The surface we are covering belongs to GutM, a transcriptional regulator from Eubacteriales. It consists of an exposed strand, the helix leading into it, and a second helix near the end of the chain. Our binder is a nanobody, numbered sequentially like the target.

Here is the target: MNSALMFGICLAAALFLQTWGSLVQYRRVTRDYQEIRKRNAVVSVGKSTYRGMNRTAVLGFNSSGILNEAYILSGITVFAKLKPLSGHDGEHYSAVKDYYSKDKRMACVVQAVRYMEGSYD

And here is our starting design: QVKLQESGGGLVQPGESLTLSCAVSVRGFSHFTLGWYRQAPGKQREMVASISSEGSTKYLDSVKGRFTVSRDNTKNTVKLQMNSLKPEDTAIYYCNADRRLYDNEVFYWGQGTQVTVSS

Backbone model:
């Protein structure tokens, strides 16, 4: 098998794996998000960029604005998944916002709260 | 605080009608997509009807022609008119409000109202 043919086969395989991996990631993330929606009265999604990578925060609250659960999706690969963000269970959304207000890595969390704040006048 | 309060559920006989109403206490109500979902015992929650901020409606195939969703941006309410009710329509009905704005999204669920269609 010559080098040009080997290169073409490897490239085609890489493109296939990328496409298939993206579909798998989409299905996994969508499933996890739908489960979060079922168990929370309010779900807020915020997005930001940190060091050129997209970061997404998914926050679930009760009807009083108290945080039940939080997740971060970070990364540029097909293996990225929603990872729990712990330490804020039972906190009001305003306290969560204040905690991360100066944390550039977690700007997505602040964005999620800002959108929700507009609905909690 | 944001509140979605459903009302109008109850026990009815097949062929009867019910009107569900949901009062939605949010700023910018006119920008939300509103909807009704239902969940029967042992089943997954499913979308029944939705109405966009522009007034476009979508319906579950099994309820088309029987159910009508509407919104009143003056009273911040969304209603579901349910006609020709069948026993298979028995479920808890949930009001939903959903808004996307730039890079953000927020979803709200009501607590649900029981609709029971006796056989």
């Amino acid at each position: 098998m010559n080098s040009a043919l080997m290169f073409g086969i490897c490239l085609a395989a890489a493109l296939f794996l990328q496409t298939w991996g993206s579909l798998v990631q989409y299905r996994r993330v969508t499933r996890d998000y739908q489960e979060i929606r079922k168990r929370n009265a309010v779900v807020s999604v915020g997005k930001s960029t940190y060091r050129g990578m997209n970061r997404t925060a998914v926050l679930g609250f009760n009807s009083s604005g108290i945080l039940n659960e939080a997740y971060i999706l970070s990364g540029i690969t097909v293996f990225a998944k929603l990872k729990p963000l712990s330490g804020h269970d039972g906190e009001h959304y305003s306290a969560v916002k204040d905690y991360y207000s100066k944390d550039k890595r977690m700007a997505c969390v602040v964005q999620a709260v800002r959108y929700m704040e507009g609905s909690y006048d | 605080q944001v509140k979605l309060q459903e009302s109008g559920g109850g026990l009815v006989q097949p062929g009867e009608s019910l009107t569900l109403s949901c009062a939605v206490s949010v700023r910018g109500f006119s920008h939300f997509t509103l909807g009704w979902y239902r969940q029967a015992p042992g089943k997954q929650r499913e979308m029944v009807a939705s109405i966009s901020s522009e007034g476009s409606t979508k319906y579950l195939d099994s309820v088309k022609g029987r159910f009508t969703v509407s919104r009143d941006n003056t009273k911040n309410t969304v209603k579901l008119q349910m006609n020709s009710l069948k026993p298979e329509d028995t479920a808890i009905y949930y009001c939903n409000a959903d808004r996307r704005l730039y890079d953000n999204e927020v979803f709200y669920w009501g607590q649900g109202t029981q609709v029971t269609v006796s056989s």

The binder's CDR3 runs along the target's strand, with backbone hydrogen bonds from E105, F107 and the framework's W109 reaching target residues V45, V43 and A41. Nearby side chains lean on the target's R37 and Y115. Every structure and outcome here is a model's plausible guess, and nothing has been measured. We compare each mutant with the parent, the best design so far.

## F107L

We begin with the binder's F107, which lies against the target's R37 and pairs backbones with its V43. The F107L mutant is predicted to be a better binder than the parent, and takes its place. Leucine keeps both contacts, and the binder's D98 gains a salt bridge to R37. Perhaps the smaller side chain lets that arginine settle differently.

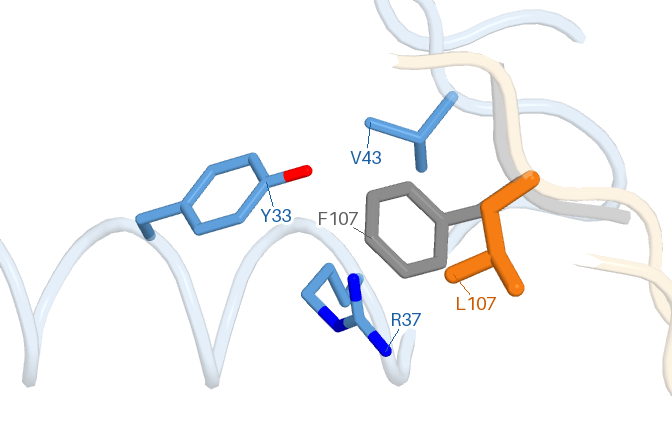
F107L near the target's Y33, R37 and V43, with the old side chain gray, the new one orange and target residues blue. Only one of the repeated predictions is pictured each time, with dashes for its possible hydrogen bonds; some don't hold up in repeat predictions, and the text doesn't count them.

## L107Q

Now we swap that leucine, with the same two contacts, for glutamine. L107Q presumably makes the binder inferior to the parent, so leucine stays. Glutamine hydrogen bonds to the target's R37, but the binder loses the D98 salt bridge and a bond from N104 to the target's K47 backbone. A new polar contact may not repay the ones it displaces.

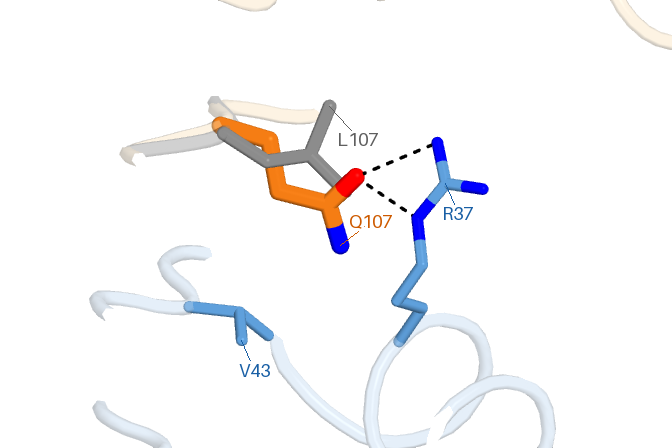
L107Q with the target's R37 and V43.

## E105W

The binder's E105 hydrogen bonds to the target's Y33, forms a salt bridge with R37 and lies along V45. If we introduce E105W, we expect looser binding, so we keep the parent. Tryptophan touches all three, plus V43, but both polar side-chain bonds vanish, as does the binder's D98 salt bridge. Extra bulk seems a poor substitute.

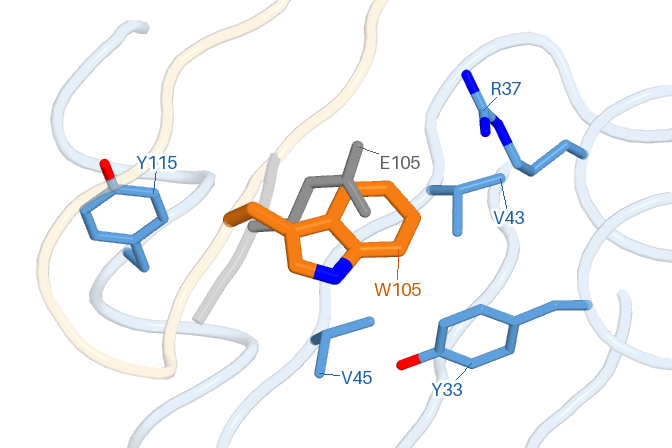
E105W with the target's Y33, R37, V43, V45 and Y115.

## R99L

In CDR3, the binder's R99 rests against the target's Y120. With R99L applied, binding is presumably enhanced, and we have a new parent. Leucine touches the same tyrosine, so the contacts don't explain the gain. An uncharged, less flexible side chain may simply cost less to hold there.

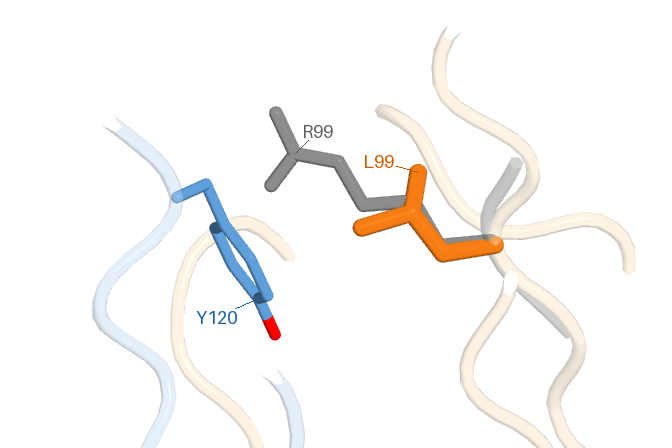
R99L with the target's Y120.

## L107F

Next we restore phenylalanine at the binder's 107, where leucine meets the target's R37 and V43. After L107F, the binder is predicted to bind more loosely, and the parent stands. Both contacts survive, but the binder's Y108 loses a hydrogen bond to the target's M116 backbone. The ring may nudge its neighbor.

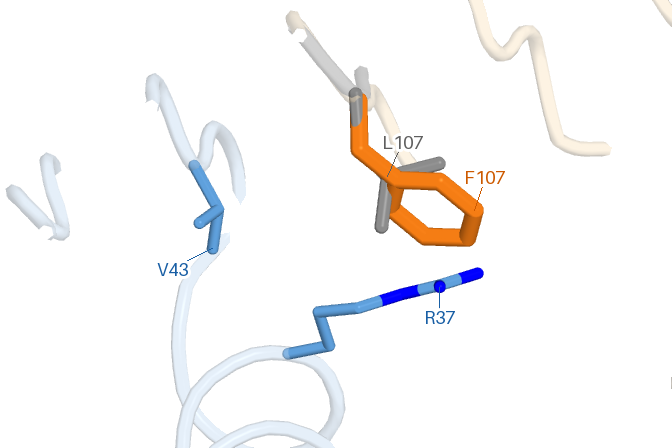
L107F with the target's R37 and V43.

## R27M

Over in CDR1, the binder's R27 touches the target's G118 and has a backbone hydrogen bond with Y120. The predicted verdict on R27M is detrimental, so arginine stays. Methionine lies against the target's S119 and D121 instead, while the binder's L99 and L101 both leave Y120. This exposed end of the target may prefer a polar partner.

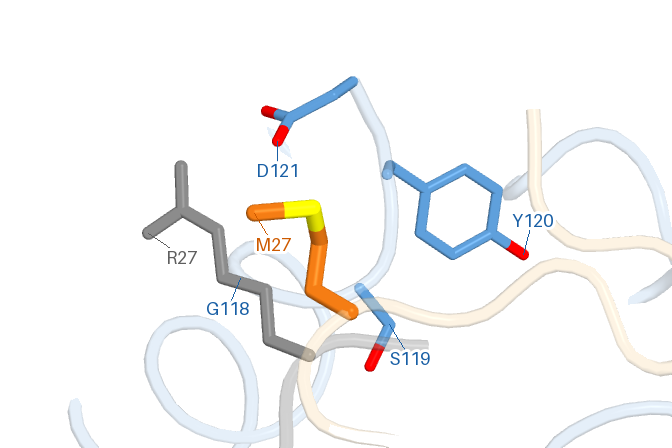
R27M with the target's G118, S119, Y120 and D121.

## L101V

The binder's L101 touches two target tyrosines, Y115 and Y120. The L101V mutant is predicted to bind about as well as the parent, which we keep. Valine gives up Y120, stays on Y115 and adds a backbone hydrogen bond to it. Reaching both rings appears unnecessary.

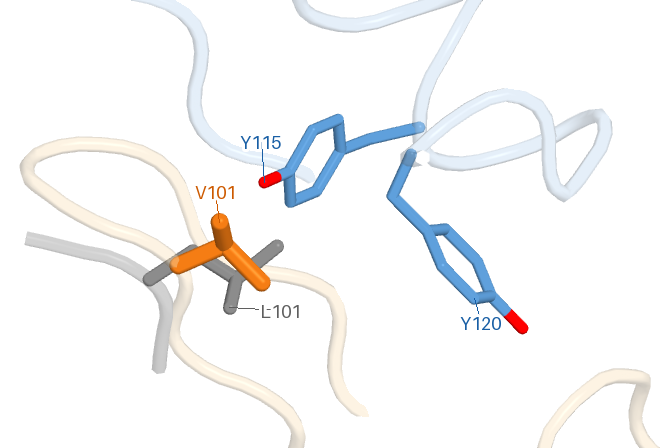
L101V with the target's Y115 and Y120.

## E105I

Now isoleucine replaces the binder's E105, the partner of the target's Y33, R37 and V45. E105I presumably makes the binder far inferior to the parent, and we drop it. The model cannot place this mutant with confidence, so we have no new contacts to read. Isoleucine cannot make glutamate's polar bonds, which may be the cause.

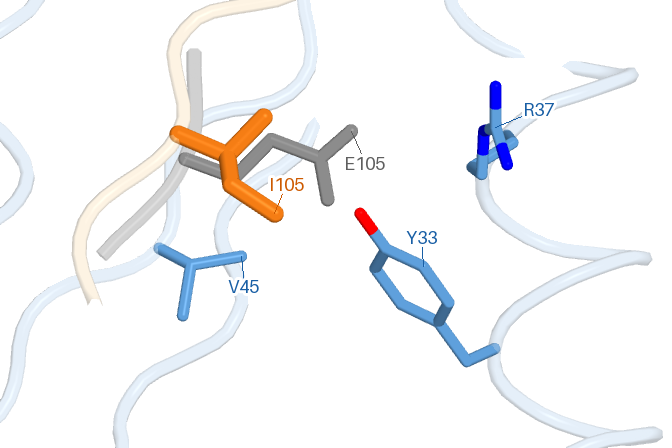
E105I with the target's Y33, R37 and V45.

## E105W with L99 in place

We revisit tryptophan at 105, now in a parent carrying R99L, where glutamate still holds the target's Y33, R37 and V45. With E105W, we expect far looser binding, and the parent remains. This time no reliable arrangement emerges. The penalty differs in size between the two backgrounds, but its direction agrees.

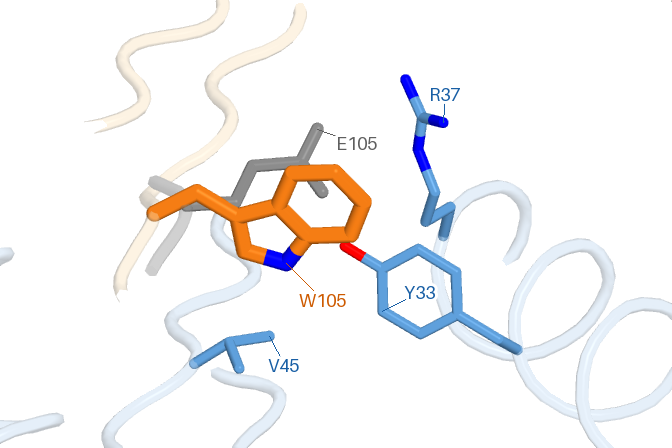
E105W with the target's Y33, R37 and V45.

## L99F

The binder's L99 sits against the target's Y120. With L99F applied, binding is presumably maintained, and we stay with leucine. Phenylalanine reaches both Y115 and Y120, while the binder's L101 loses Y120. That looks like an even trade, with either hydrophobic residue serving at 99.

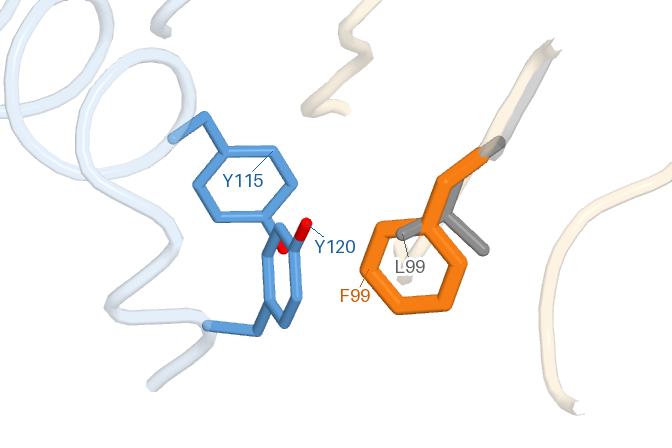
L99F with the target's Y115 and Y120.

## F32W and L107F

Here we make two swaps together. The binder's F32, in CDR1, only grazes the target's Y120, while L107 meets R37 and V43. After F32W and L107F, the binder is predicted to bind tighter, and both swaps go forward.

Tryptophan settles against the target's S119, and F107 keeps leucine's contacts. The binder's R27 now pairs backbones with S119, and its V2 takes over Y120 from L99 and L101, though the D98 salt bridge goes. L107F alone was unfavorable in this same parent, so we infer that W32 brings the gain, perhaps by repositioning the target's tail. We have not seen W32 without F107.

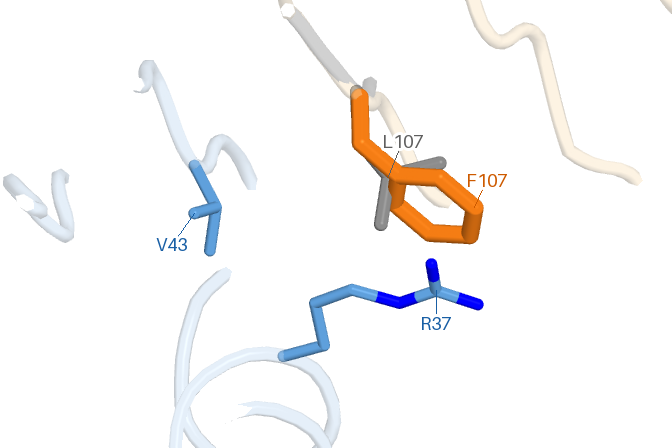
L107F with the target's R37 and V43.

## E105S

Serine is next at the binder's 105, where glutamate engages the target's Y33, R37 and V45. The computed verdict on E105S is strongly detrimental, so glutamate stays. Only the backbone pairing with V45 survives here, and the binder's R27 lets go of the target's S119. Serine is polar, but probably lacks the reach and charge this site needs.

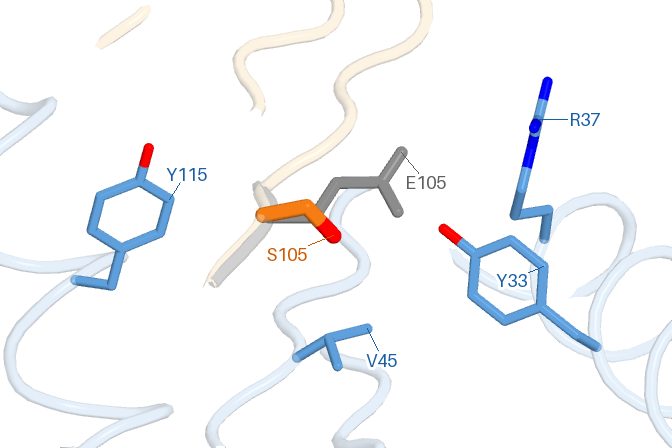
E105S with the target's Y33, R37, V45 and Y115.

## V106L

The binder's V106 nestles against the target's Y115 and M116. The V106L mutant is predicted to be a worse binder than the parent, so we set it aside. Leucine keeps both contacts and adds the target's S44. Lost contacts don't explain this, though a larger side chain could crowd the paired strands.

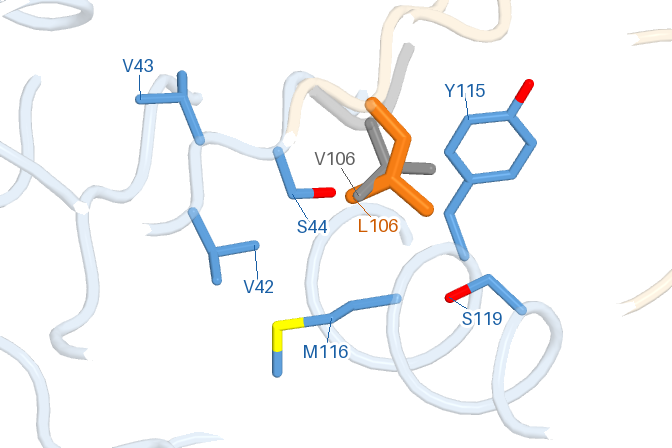
V106L with the target's V42, V43, S44, Y115, M116 and S119.

## V106I

Isoleucine offers valine's branching plus a carbon, at the same spot beside the target's Y115 and M116. V106I presumably leaves the binder inferior to the parent, and valine stays. It makes the same contacts as leucine, including the target's S44. Both results suggest that size is the limit.

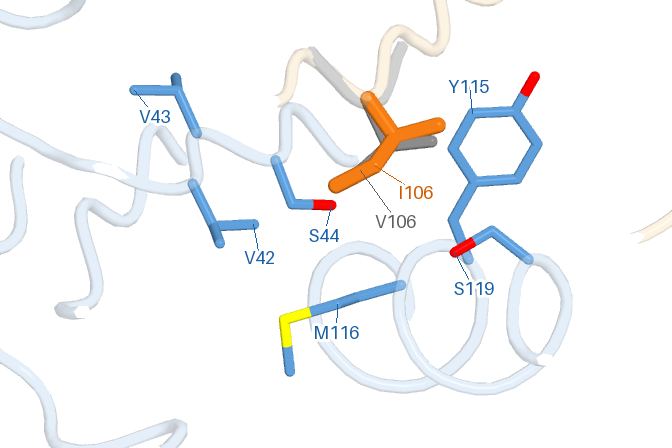
V106I with the target's V42, V43, S44, Y115, M116 and S119.

## L101N

The binder's L101 now rests on the target's Y115 and hydrogen bonds to it through the backbone. If we introduce L101N, we expect tighter binding, and this becomes the parent. Asparagine still touches Y115 but loses that bond. The binder's D103 now pairs backbones with the target's K47, and N104 bonds to the V45 backbone. Asparagine may permit a turn that leucine and valine do not favor, extending the strand pairing.

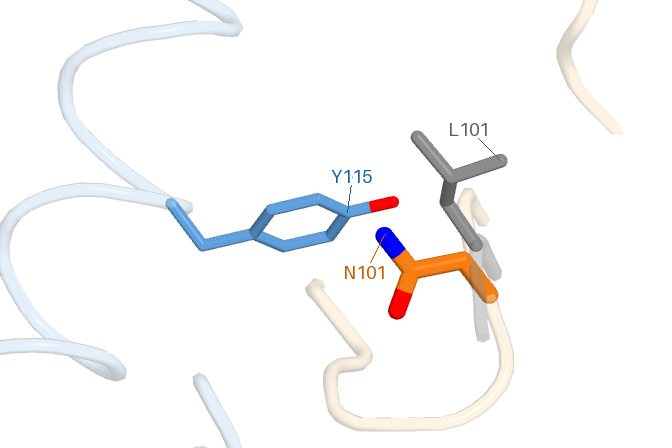
L101N with the target's Y115.

## R27Q

The binder's R27 lies against the target's S119 and pairs backbones with it. With R27Q applied, binding is presumably maintained, so the parent is unchanged. Glutamine preserves both contacts. Taken with the methionine result, this suggests that polarity matters here more than charge.

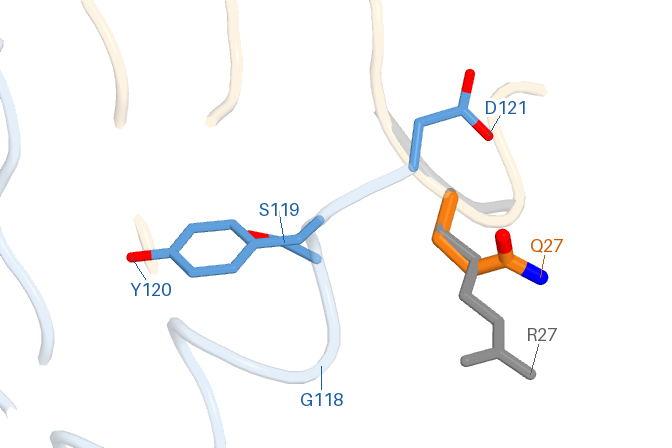
R27Q with the target's G118, S119, Y120 and D121.

## What this target wants

Our best design carries F32W, R99L and L101N, with 107 back at phenylalanine. It is predicted to bind far better than the start, with a confidently modelled interface.

Here is its sequence: QVKLQESGGGLVQPGESLTLSCAVSVRGFSHWTLGWYRQAPGKQREMVASISSEGSTKYLDSVKGRFTVSRDNTKNTVKLQMNSLKPEDTAIYYCNADLRNYDNEVFYWGQGTQVTVSS

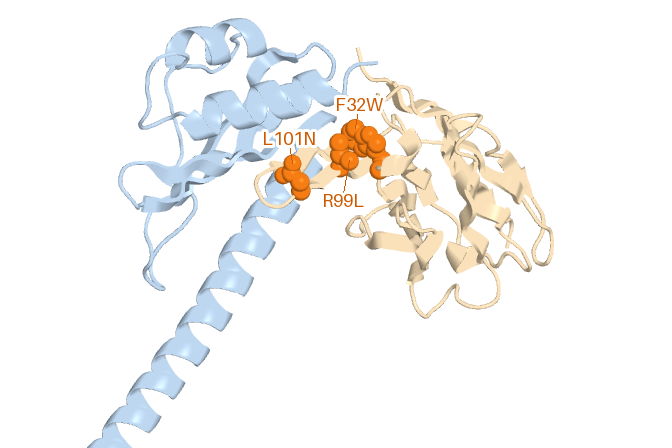
The final complex, with the target pale blue, the binder pale orange and side chains that differ from the start as orange spheres.

The predictions favor a binder that pairs with the target's strand, using the backbones of D103, E105, F107 and W109 to meet the target's K47, V45, V43 and A41. They favor glutamate at the binder's 105, where it bonds to the target's Y33, although its salt bridge to R37 is absent from the final model. At 106 they favor compact valine, and at 107 a hydrophobic side chain against the target's R37, with leucine ahead of phenylalanine in single swaps.

Around the target's Y115 and tail, they favor leucine or phenylalanine at the binder's 99, asparagine at 101, tryptophan at 32, and a long polar residue at 27. They warn against replacing E105, enlarging V106, and using glutamine at 107 or methionine at 27. Touching more of the target is not enough to improve predicted binding.